# Substitutions in a nanobody against a streptococcal tetratricopeptide repeat protein

The target was a tetratricopeptide repeat protein from Streptococcus.

Target sequence: MVAYFSEDQLKLSVNNYEQGFLRFKLKRYDDAIGYLKMSLEQAQKTDDLIAQACAYRGLGETYLAMETQDLAKIHLTTALALFVEAGDDLGAEEVKLLIQE

Starting nanobody: QVQLVESGGGPVEAGGSLRLSCAASGRTDEIEYFAWFRQAPGKEREFLSVLKVSGGRVSIADSVKGRFTMSRDPAKITVYLQMNGLKPEDTAVYYCAAPPSLYIPSRYYLRYSEDWGQGTQVTVSS

Here is the predicted structure of the unmutated complex.
Amino acid sequence: MVAYFSEDQLKLSVNNYEQGFLRFKLKRYDDAIGYLKMSLEQAQKTDDLIAQACAYRGLGETYLAMETQDLAKIHLTTALALFVEAGDDLGAEEVKLLIQE
Amino acid sequence: QVQLVESGGGPVEAGGSLRLSCAASGRTDEIEYFAWFRQAPGKEREFLSVLKVSGGRVSIADSVKGRFTMSRDPAKITVYLQMNGLKPEDTAVYYCAAPPSLYIPSRYYLRYSEDWGQGTQVTVSS
């Protein structure tokens, strides 16, 4: 079925997010950023606010680990706004805890 | 791979207190967050609190802030929800969750959650 190209973008976004997070856990931060930026780009082609918020959060966490505080805050603040808009209280509150770091 | 068992619910009079427990077993070494939710009859599950295991920081939902607190056993296998000043509107089934370290959007987690247990019933009478 080909009528699901928006769903294909969401699946690709989730897959790239997972690849980025694995690199993040391995402390391969440049690789993680590459995958998470692809995840964000793909999520932005959809209406899925949660997928977009997750990608921003992943980028923000990676920038925190790289000690690039300004970039981290921008991405985490964007993720928070998206989680709030989506009504995802858990996502929003997890991001608030990350911002306080 | 993670089993979560809630306990400590029961009947309580308005103004009273209860302490809920969530015991985790299985692959607990990768748990980054613990969270409490509740669900009253006919309503969607409501987020109550989240604890980040590293650092032990807690966030509490505005609706219960000041009355509910969350904590973790230093042995890292049990989390608690302390509920004070209970009201009839707190009547619900209370659920513990361990959101994965790889963050999956909470709506997917909640829809496909094999990590939700039976919960523990809290019934607050006036």
């Amino acid at each position: 079925m080909v009528a699901y190209f928006s769903e294909d973008q969401l699946k690709l976004s989730v897959n790239n997010y997972e690849q980025g997070f694995l690199r993040f856990k391995l402390k391969r931060y440049d690789d993680a950023i590459g995958y998470l930026k692809m995840s964000l780009e793909q999520a932005q082609k959809t209406d899925d606010l949660i997928a977009q918020a997750c990608a921003y959060r992943g980028l923000g966490e990676t920038y925190l680990a790289m000690e690039t505080q300004d970039l981290a805050k921008i991405h985490l603040t964007t993720a928070l706004a998206l989680f709030v808009e989506a009504g995802d209280d858990l996502g929003a509150e997890e991001v608030k805890l990350l911002i306080q770091e | 791979q993670v089993q979560l068992v809630e306990s400590g619910g029961g009947p309580v009079e308005a103004g009273g207190s209860l302490r809920l427990s969530c015991a985790a077993s299985g692959r607990t070494d990768e748990i980054e967050y613990f969270a409490w939710f509740r669900q009253a009859p006919g309503k969607e599950r409501e987020f109550l609190s989240v604890l980040k295991v590293s650092g032990g920081r807690v966030s509490i939902a505005d609706s219960v802030k000041g009355r509910f607190t969350m904590s973790r056993d230093p042995a890292k296998i049990t989390v608690y929800l302390q509920m004070n000043g209970l009201k009839p509107e707190d009547t619900a089934v209370y659920y513990c969750a361990a959101p994965p370290s790889l963050y999956i959007p909470s709506r997917y987690y909640l829809r496909y959650s094999e990590d939700w247990g039976q919960g523990t019933q809290v019934t607050v009478s006036s």

Every structure and outcome here reflects a computed view of the interface, not a laboratory measurement.

Variant 1. For A35→G, predicted affinity declined. Binder A35, in CDR1, had only grazed target L90, and glycine made no lasting contact. Packing against target F21 and E18 also diminished, though contacts with L97 and V14 appeared. Removing the methyl group may have loosened the nanobody's binding face. The starting design remained the parent.

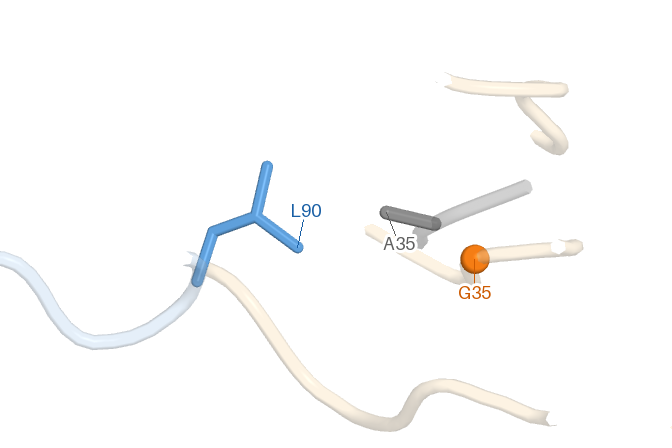
A35→G beside target L90, with the old side chain in gray, the new residue in orange and the target in blue. These views use one predicted model apiece and draw its polar contacts as dashes; the description keeps to bonds found in a majority of the models.

Variant 2. Given Y33→E/V58→I/Y108→R, modelled binding dropped. Binder Y33 had packed against target E94, and glutamate put a negative charge beside that carboxylate, a plausible source of repulsion. Binder I58 stayed marginal to target L97, while R108 gained packing on target I50 in a shifted pose. The parent was kept.

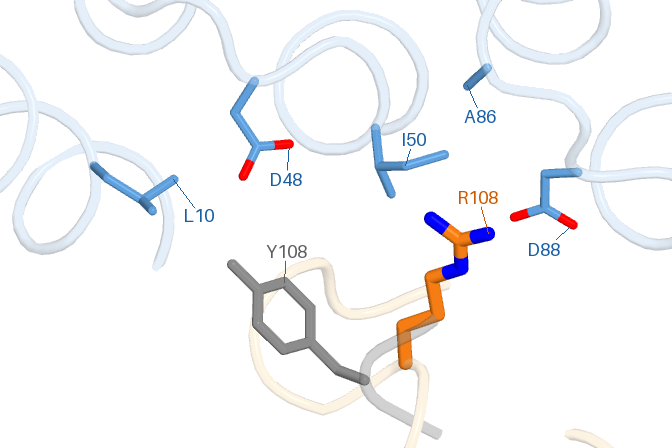
Y108→R near target L10, D48 and I50.

Variant 3. The S59→K/L102→F/P105→L variant was predicted to lose much of its affinity. In the parent, binder S59 hydrogen-bonded to target E93, L102 lay against target Y17, E18 and F21, and P105 met target I50 and C54. Three larger side chains may have crowded these sites, but the variant could not be placed reliably, leaving the cause unresolved.

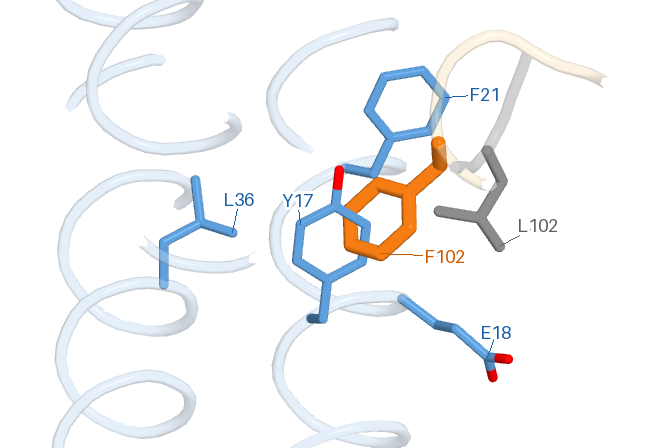
L102→F laid onto the parent's pose, near target Y17, E18 and F21.

Variant 4. Relative to the parent, R57→Y/L102→S/R107→P sharply lowered predicted affinity. Binder R57 had hydrogen-bonded to the backbone of target Q100. The variant replaced that arginine, shortened residue 102 and put a conformationally restrictive proline into CDR3. No dependable pose emerged to separate these effects.

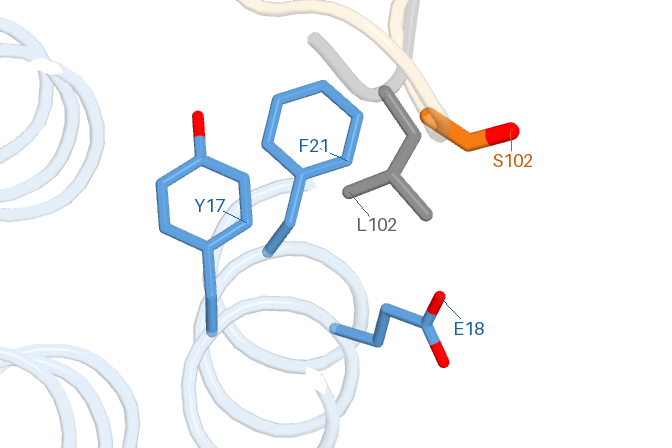
L102→S laid onto the parent's pose, near target Y17, E18 and F21.

Variant 5. For L102→D/P105→D/Y112→R, computed binding was higher. Binder D102 kept only target F21 of leucine's partners, and D105 kept target I50 while sitting near the like charges of target D48 and D88. Binder residue 112 made no lasting contact in either form, and K52 gained packing on target L98. These contacts did not readily explain the gain. The variant became the parent.

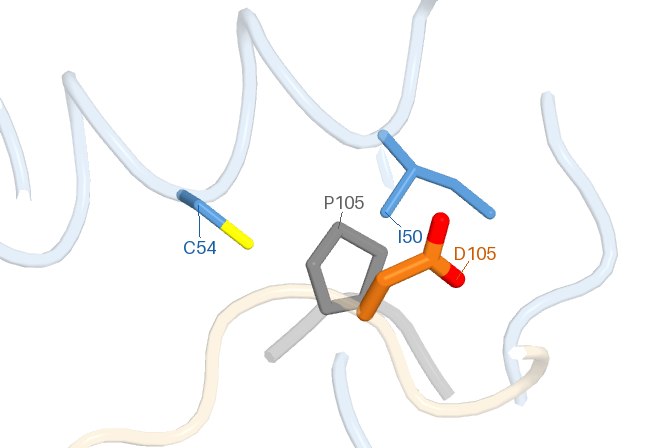
P105→D beside target I50 and C54.

Variant 6. For R57→F/I104→F, predicted affinity declined steeply. Binder F104 added target A51 and C54 to isoleucine's contacts with V14 and Y17, while binder residue 57 moved from target Q100 to E101. Binder S106 lost its hydrogen bond to target D88. Phenylalanine may have suited the target's acidic C-terminus less well than arginine, although the pairing prevented firm attribution.

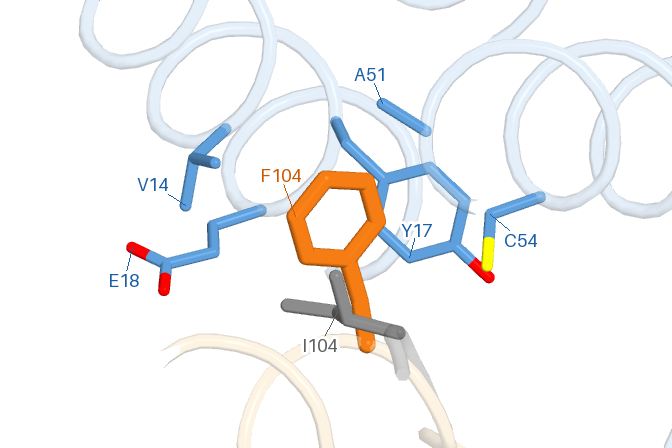
I104→F among target V14, Y17, A51 and C54.

Variant 7. Given Y33→L alone, modelled binding dropped sharply. Leucine still packed against target E94, but binder F37 and S106 lost contact with target L90, and binder K52 with target L98. The broad, polar-tipped tyrosine ring probably supported the surrounding interface in a way that a branched aliphatic chain could not.

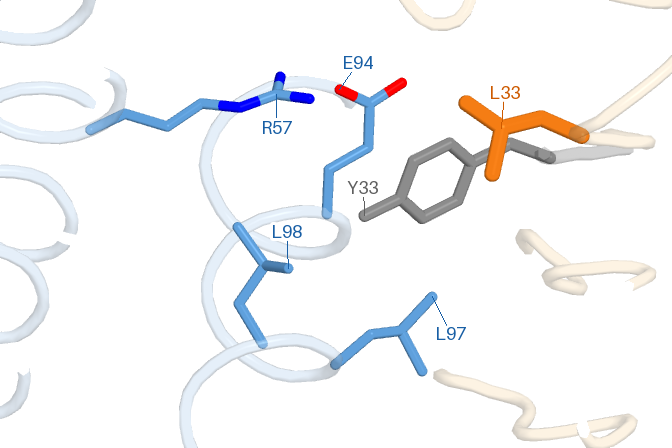
Y33→L near target R57, E94, L97 and L98.

Variant 8. The I104→Y/D105→P/R107→P variant was expected to lose substantial affinity. Binder residue 104 exchanged packing on target V14 and Y17 for a backbone hydrogen bond to Y17 and contact with target R57. Binder P107 met target V14 and A51 but lacked arginine's salt bridge to target D48. The pose shifted, and the bridge from binder E32 to target K25 also broke. Two new prolines may have reshaped CDR3.

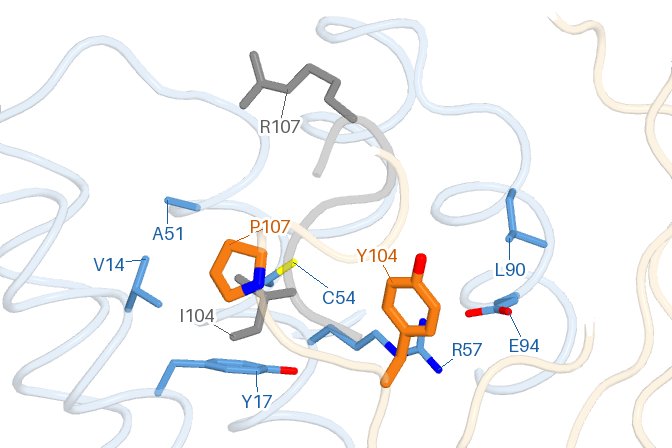
I104→Y/R107→P near target V14, Y17, A51 and R57, with the parent laid onto the new pose.

Variant 9. Against the parent, E32→D/S59→I greatly lowered predicted affinity. Aspartate shortened the binder side chain that had reached target K25, and isoleucine removed the hydroxyl that had bonded to target E93. Either change could have mattered, but the variant had no trustworthy pose in which to check.

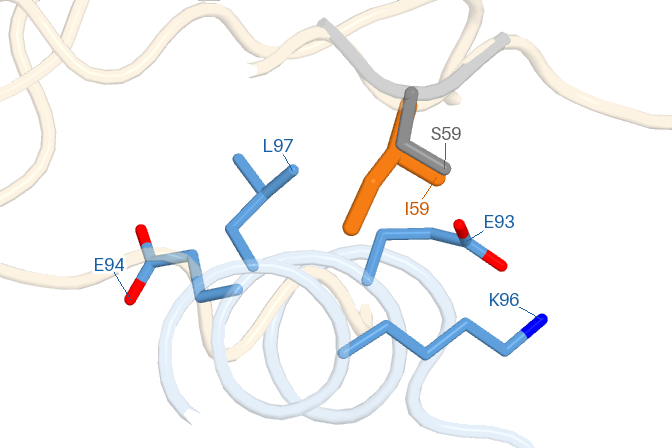
S59→I laid onto the parent's pose, near target E93 and L97.

Variant 10. For V50→L/R57→E/Y103→F, computed binding was much lower. Binder V50 had packed on target L90 and E93, and binder R57 on target Q100, whereas Y103 made only glancing contacts in this parent. Extra bulk at 50 or a negative charge near target E101 might have been unfavorable, but the binding geometry was too uncertain to tell.

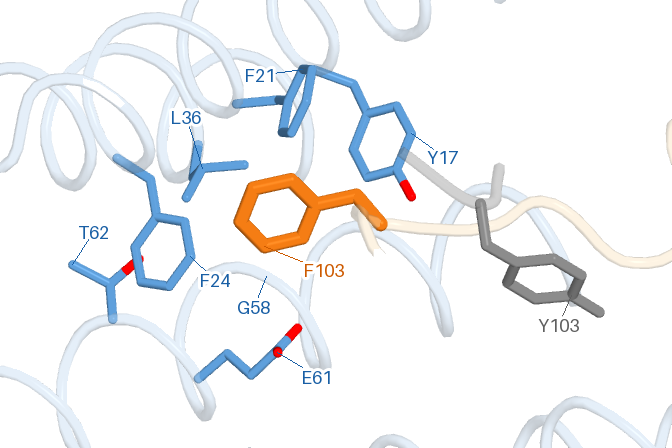
Y103→F with target Y17, F21, F24 and E61.

Variant 11. For V58→S, predicted affinity improved. Both side chains merely brushed target L97. Elsewhere, binder D105 was no longer close to the like charge of target D88, although binder S106 lost its hydrogen bond to D88 and binder K52 its packing on target L98. A small, neutral polar residue may have suited this edge of CDR2, but the local contacts offered no clear reason. S58 was carried forward.

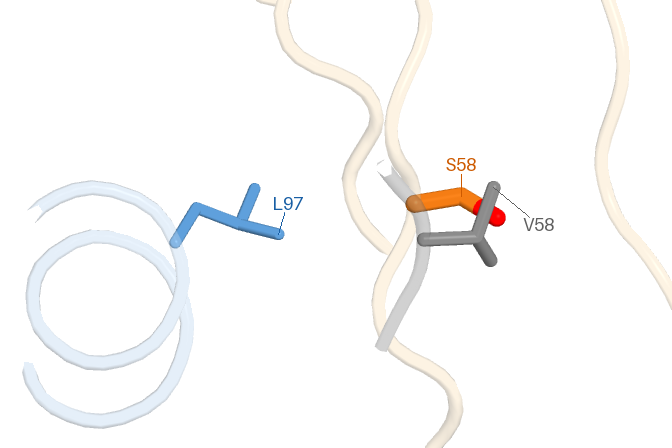
V58→S beside target L97.

Variant 12. Given S58→D, modelled binding dropped steeply. Aspartate also only brushed target L97, but the pose shifted, separating binder S59 from target L97 and binder Y103 from target G91. A negative charge was perhaps poorly tolerated near the target's acidic stretch of E93, E94 and E101.

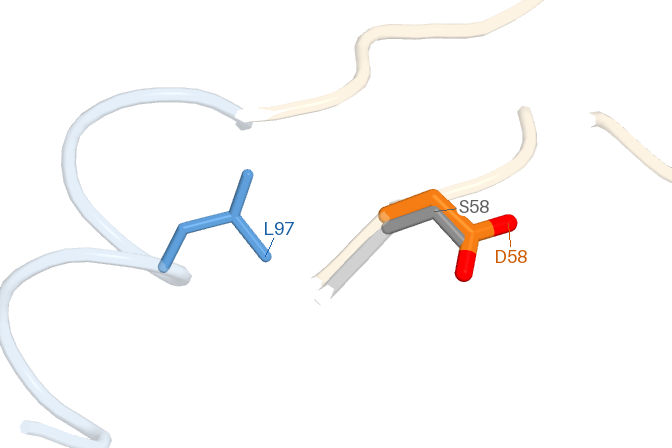
S58→D beside target L97.

Variant 13. The R57→K/Y103→L/D105→Y variant was predicted to lose affinity. Binder Y103 had hydrogen-bonded to target Y17 and D88 and packed on F83, L90 and G91, whereas leucine held no stable contact. Binder K57 lost arginine's hydrogen bond to target Q100, and Y105 only skimmed target V14. Binder R107 switched its salt bridge from target D48 to E94. Losing the ring at 103 was a likely contributor, though it was not tested alone.

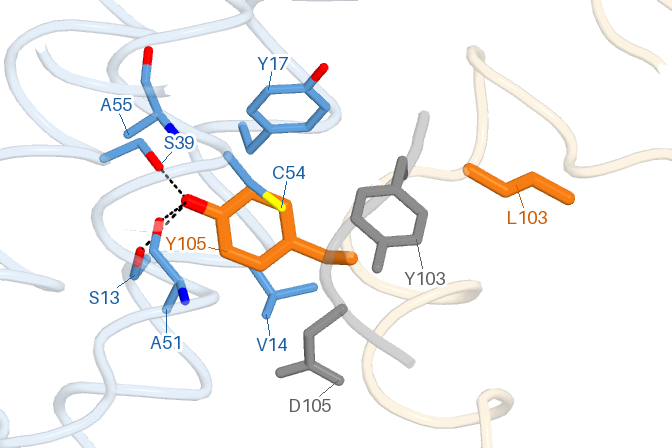
Y103→L/D105→Y near target V14, Y17 and C54, with the parent laid onto the new pose.

Variant 14. With the parent as baseline, I104→F/D105→F raised predicted affinity. Binder F104 retained target V14, Y17 and C54 and added A51, plausibly filling this hydrophobic patch more fully. Binder F105 scarcely reached target E18 but removed a negative charge. Binder V50 gained target E94, while R107 lost its bridge to target D48. F104 had also appeared in variant 6, so the outcome evidently depended on its company. Both substitutions entered the parent.

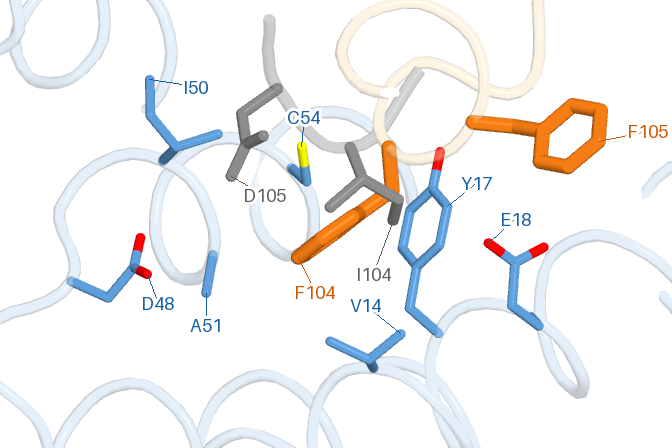
I104→F/D105→F among target V14, Y17, E18, A51 and C54.

Variant 15. For K52→R/R57→F, computed binding was far lower. Binder K52 had formed a salt bridge with target E101, while binder R57 lay loosely beside target L97, Q100 and E101. No reliable pose was obtained. A second large loss involving F57 cast suspicion on that residue, although arginine at 52 could also have fitted poorly despite conserving the charge.

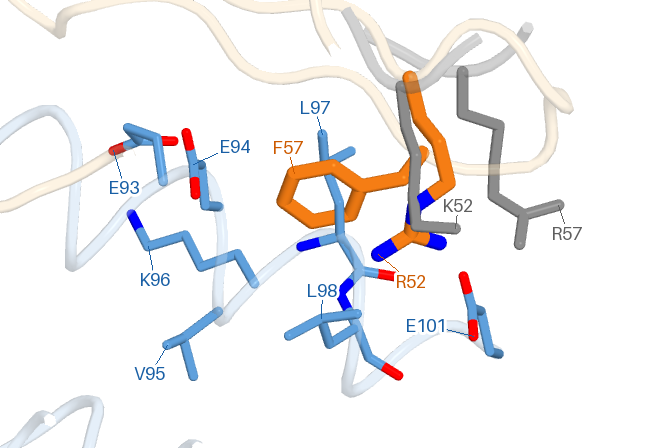
K52→R/R57→F laid onto the parent's pose, near target L97, L98 and E101.

Variant 16. For Y33→E/R57→K, predicted affinity declined sharply. Binder E33 again faced the like charge of target E94, while K57 remained peripheral. Binder K52 lost its bridge to target E101, and binder Y103 traded its backbone hydrogen bond to target Y17 for packing there and a bond to target E61. Repulsion at 33 may have unsettled the neighboring contacts.

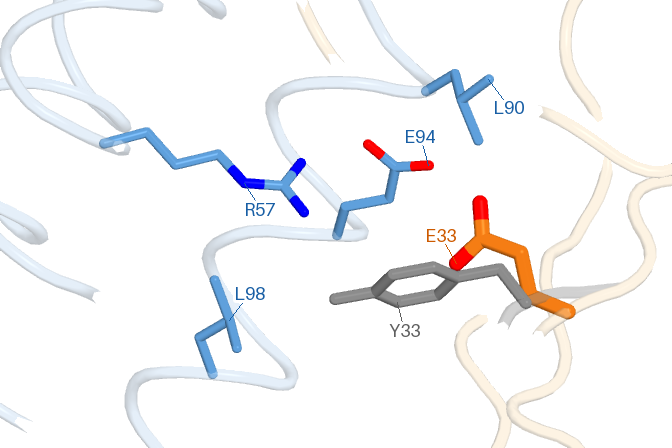
Y33→E near target R57, L90, E94 and L98.

Variant 17. Given Y103→R/F104→Y, modelled binding dropped. Binder Y103 had nestled among target C54, R57, F83, L90 and E94, hydrogen-bonding to D88 and the G91 backbone. Arginine kept only the contact with target R57, a like charge. Binder Y104 retained all of phenylalanine's partners, which suggested that the loss arose mainly at 103.

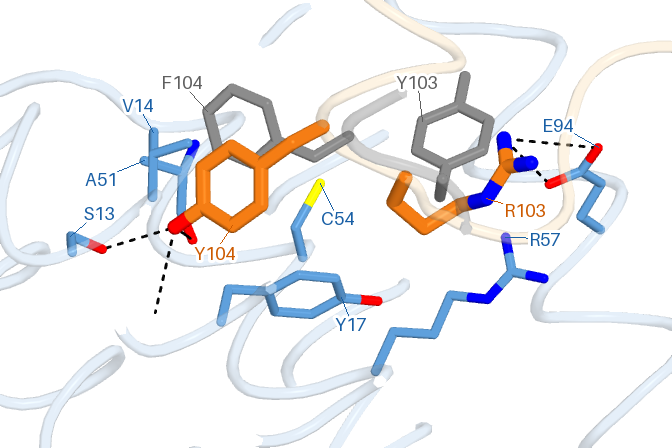
Y103→R/F104→Y among target V14, Y17, C54, R57 and E94.

Variant 18. The S58→L/L110→I variant was expected to lose much of its affinity. Binder L58 still only grazed target L97, and I110 gave up a faint contact with target L90, changes too small to explain the result. Farther away, the binder lost its salt bridge to target K25 and backbone hydrogen bond to target Y17, while gaining contacts with target Q100, E18 and D48. The parent was retained.

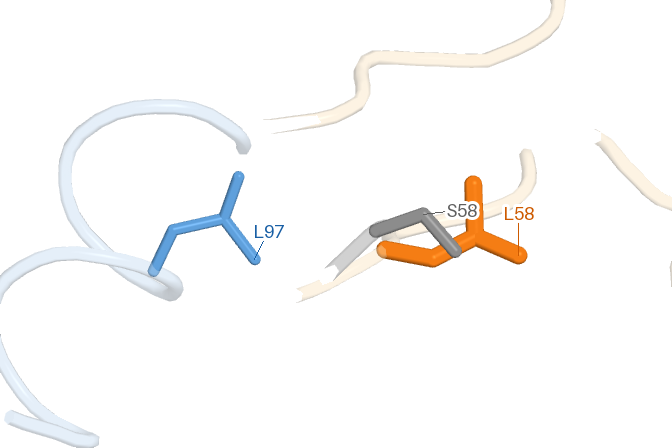
S58→L beside target L97.

The best design was variant 14, which differed from the start by V58→S/L102→D/I104→F/P105→F/Y112→R. Its interface was modelled with confidence, and it was predicted to bind far better than the starting nanobody.

Final sequence: QVQLVESGGGPVEAGGSLRLSCAASGRTDEIEYFAWFRQAPGKEREFLSVLKVSGGRSSIADSVKGRFTMSRDPAKITVYLQMNGLKPEDTAVYYCAAPPSDYFFSRYYLRRSEDWGQGTQVTVSS

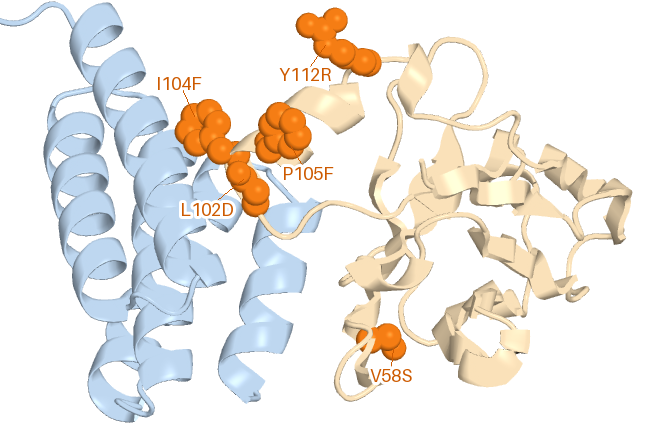
The final complex, with the target in pale blue, the binder in pale orange and the side chains that differ from the start as orange spheres.

Against this target, the predictions favored an aromatic pair in CDR3: binder Y103, packing between the target helices and hydrogen-bonding to target D88, and binder F104, covering target V14, Y17, A51 and C54. Binder Y33, F47, V50 and P99 supplied aromatic and hydrophobic packing around target L90, E93 and E94. Polar pairs completed the interface, joining binder E32 to target K25, K52 to target E101, R107 to target D88 and S59 to target E93.

The predictions also favored a small, neutral serine at binder position 58, the only gain traced to a single substitution. D102, F104, F105 and R112 succeeded only as parts of combinations. The clearest changes to avoid were leucine at 33 and aspartate at 58. Less directly, the combined variants argued against replacing binder Y103 or R57, putting proline at 107, or setting a glutamate at 33 against target E94.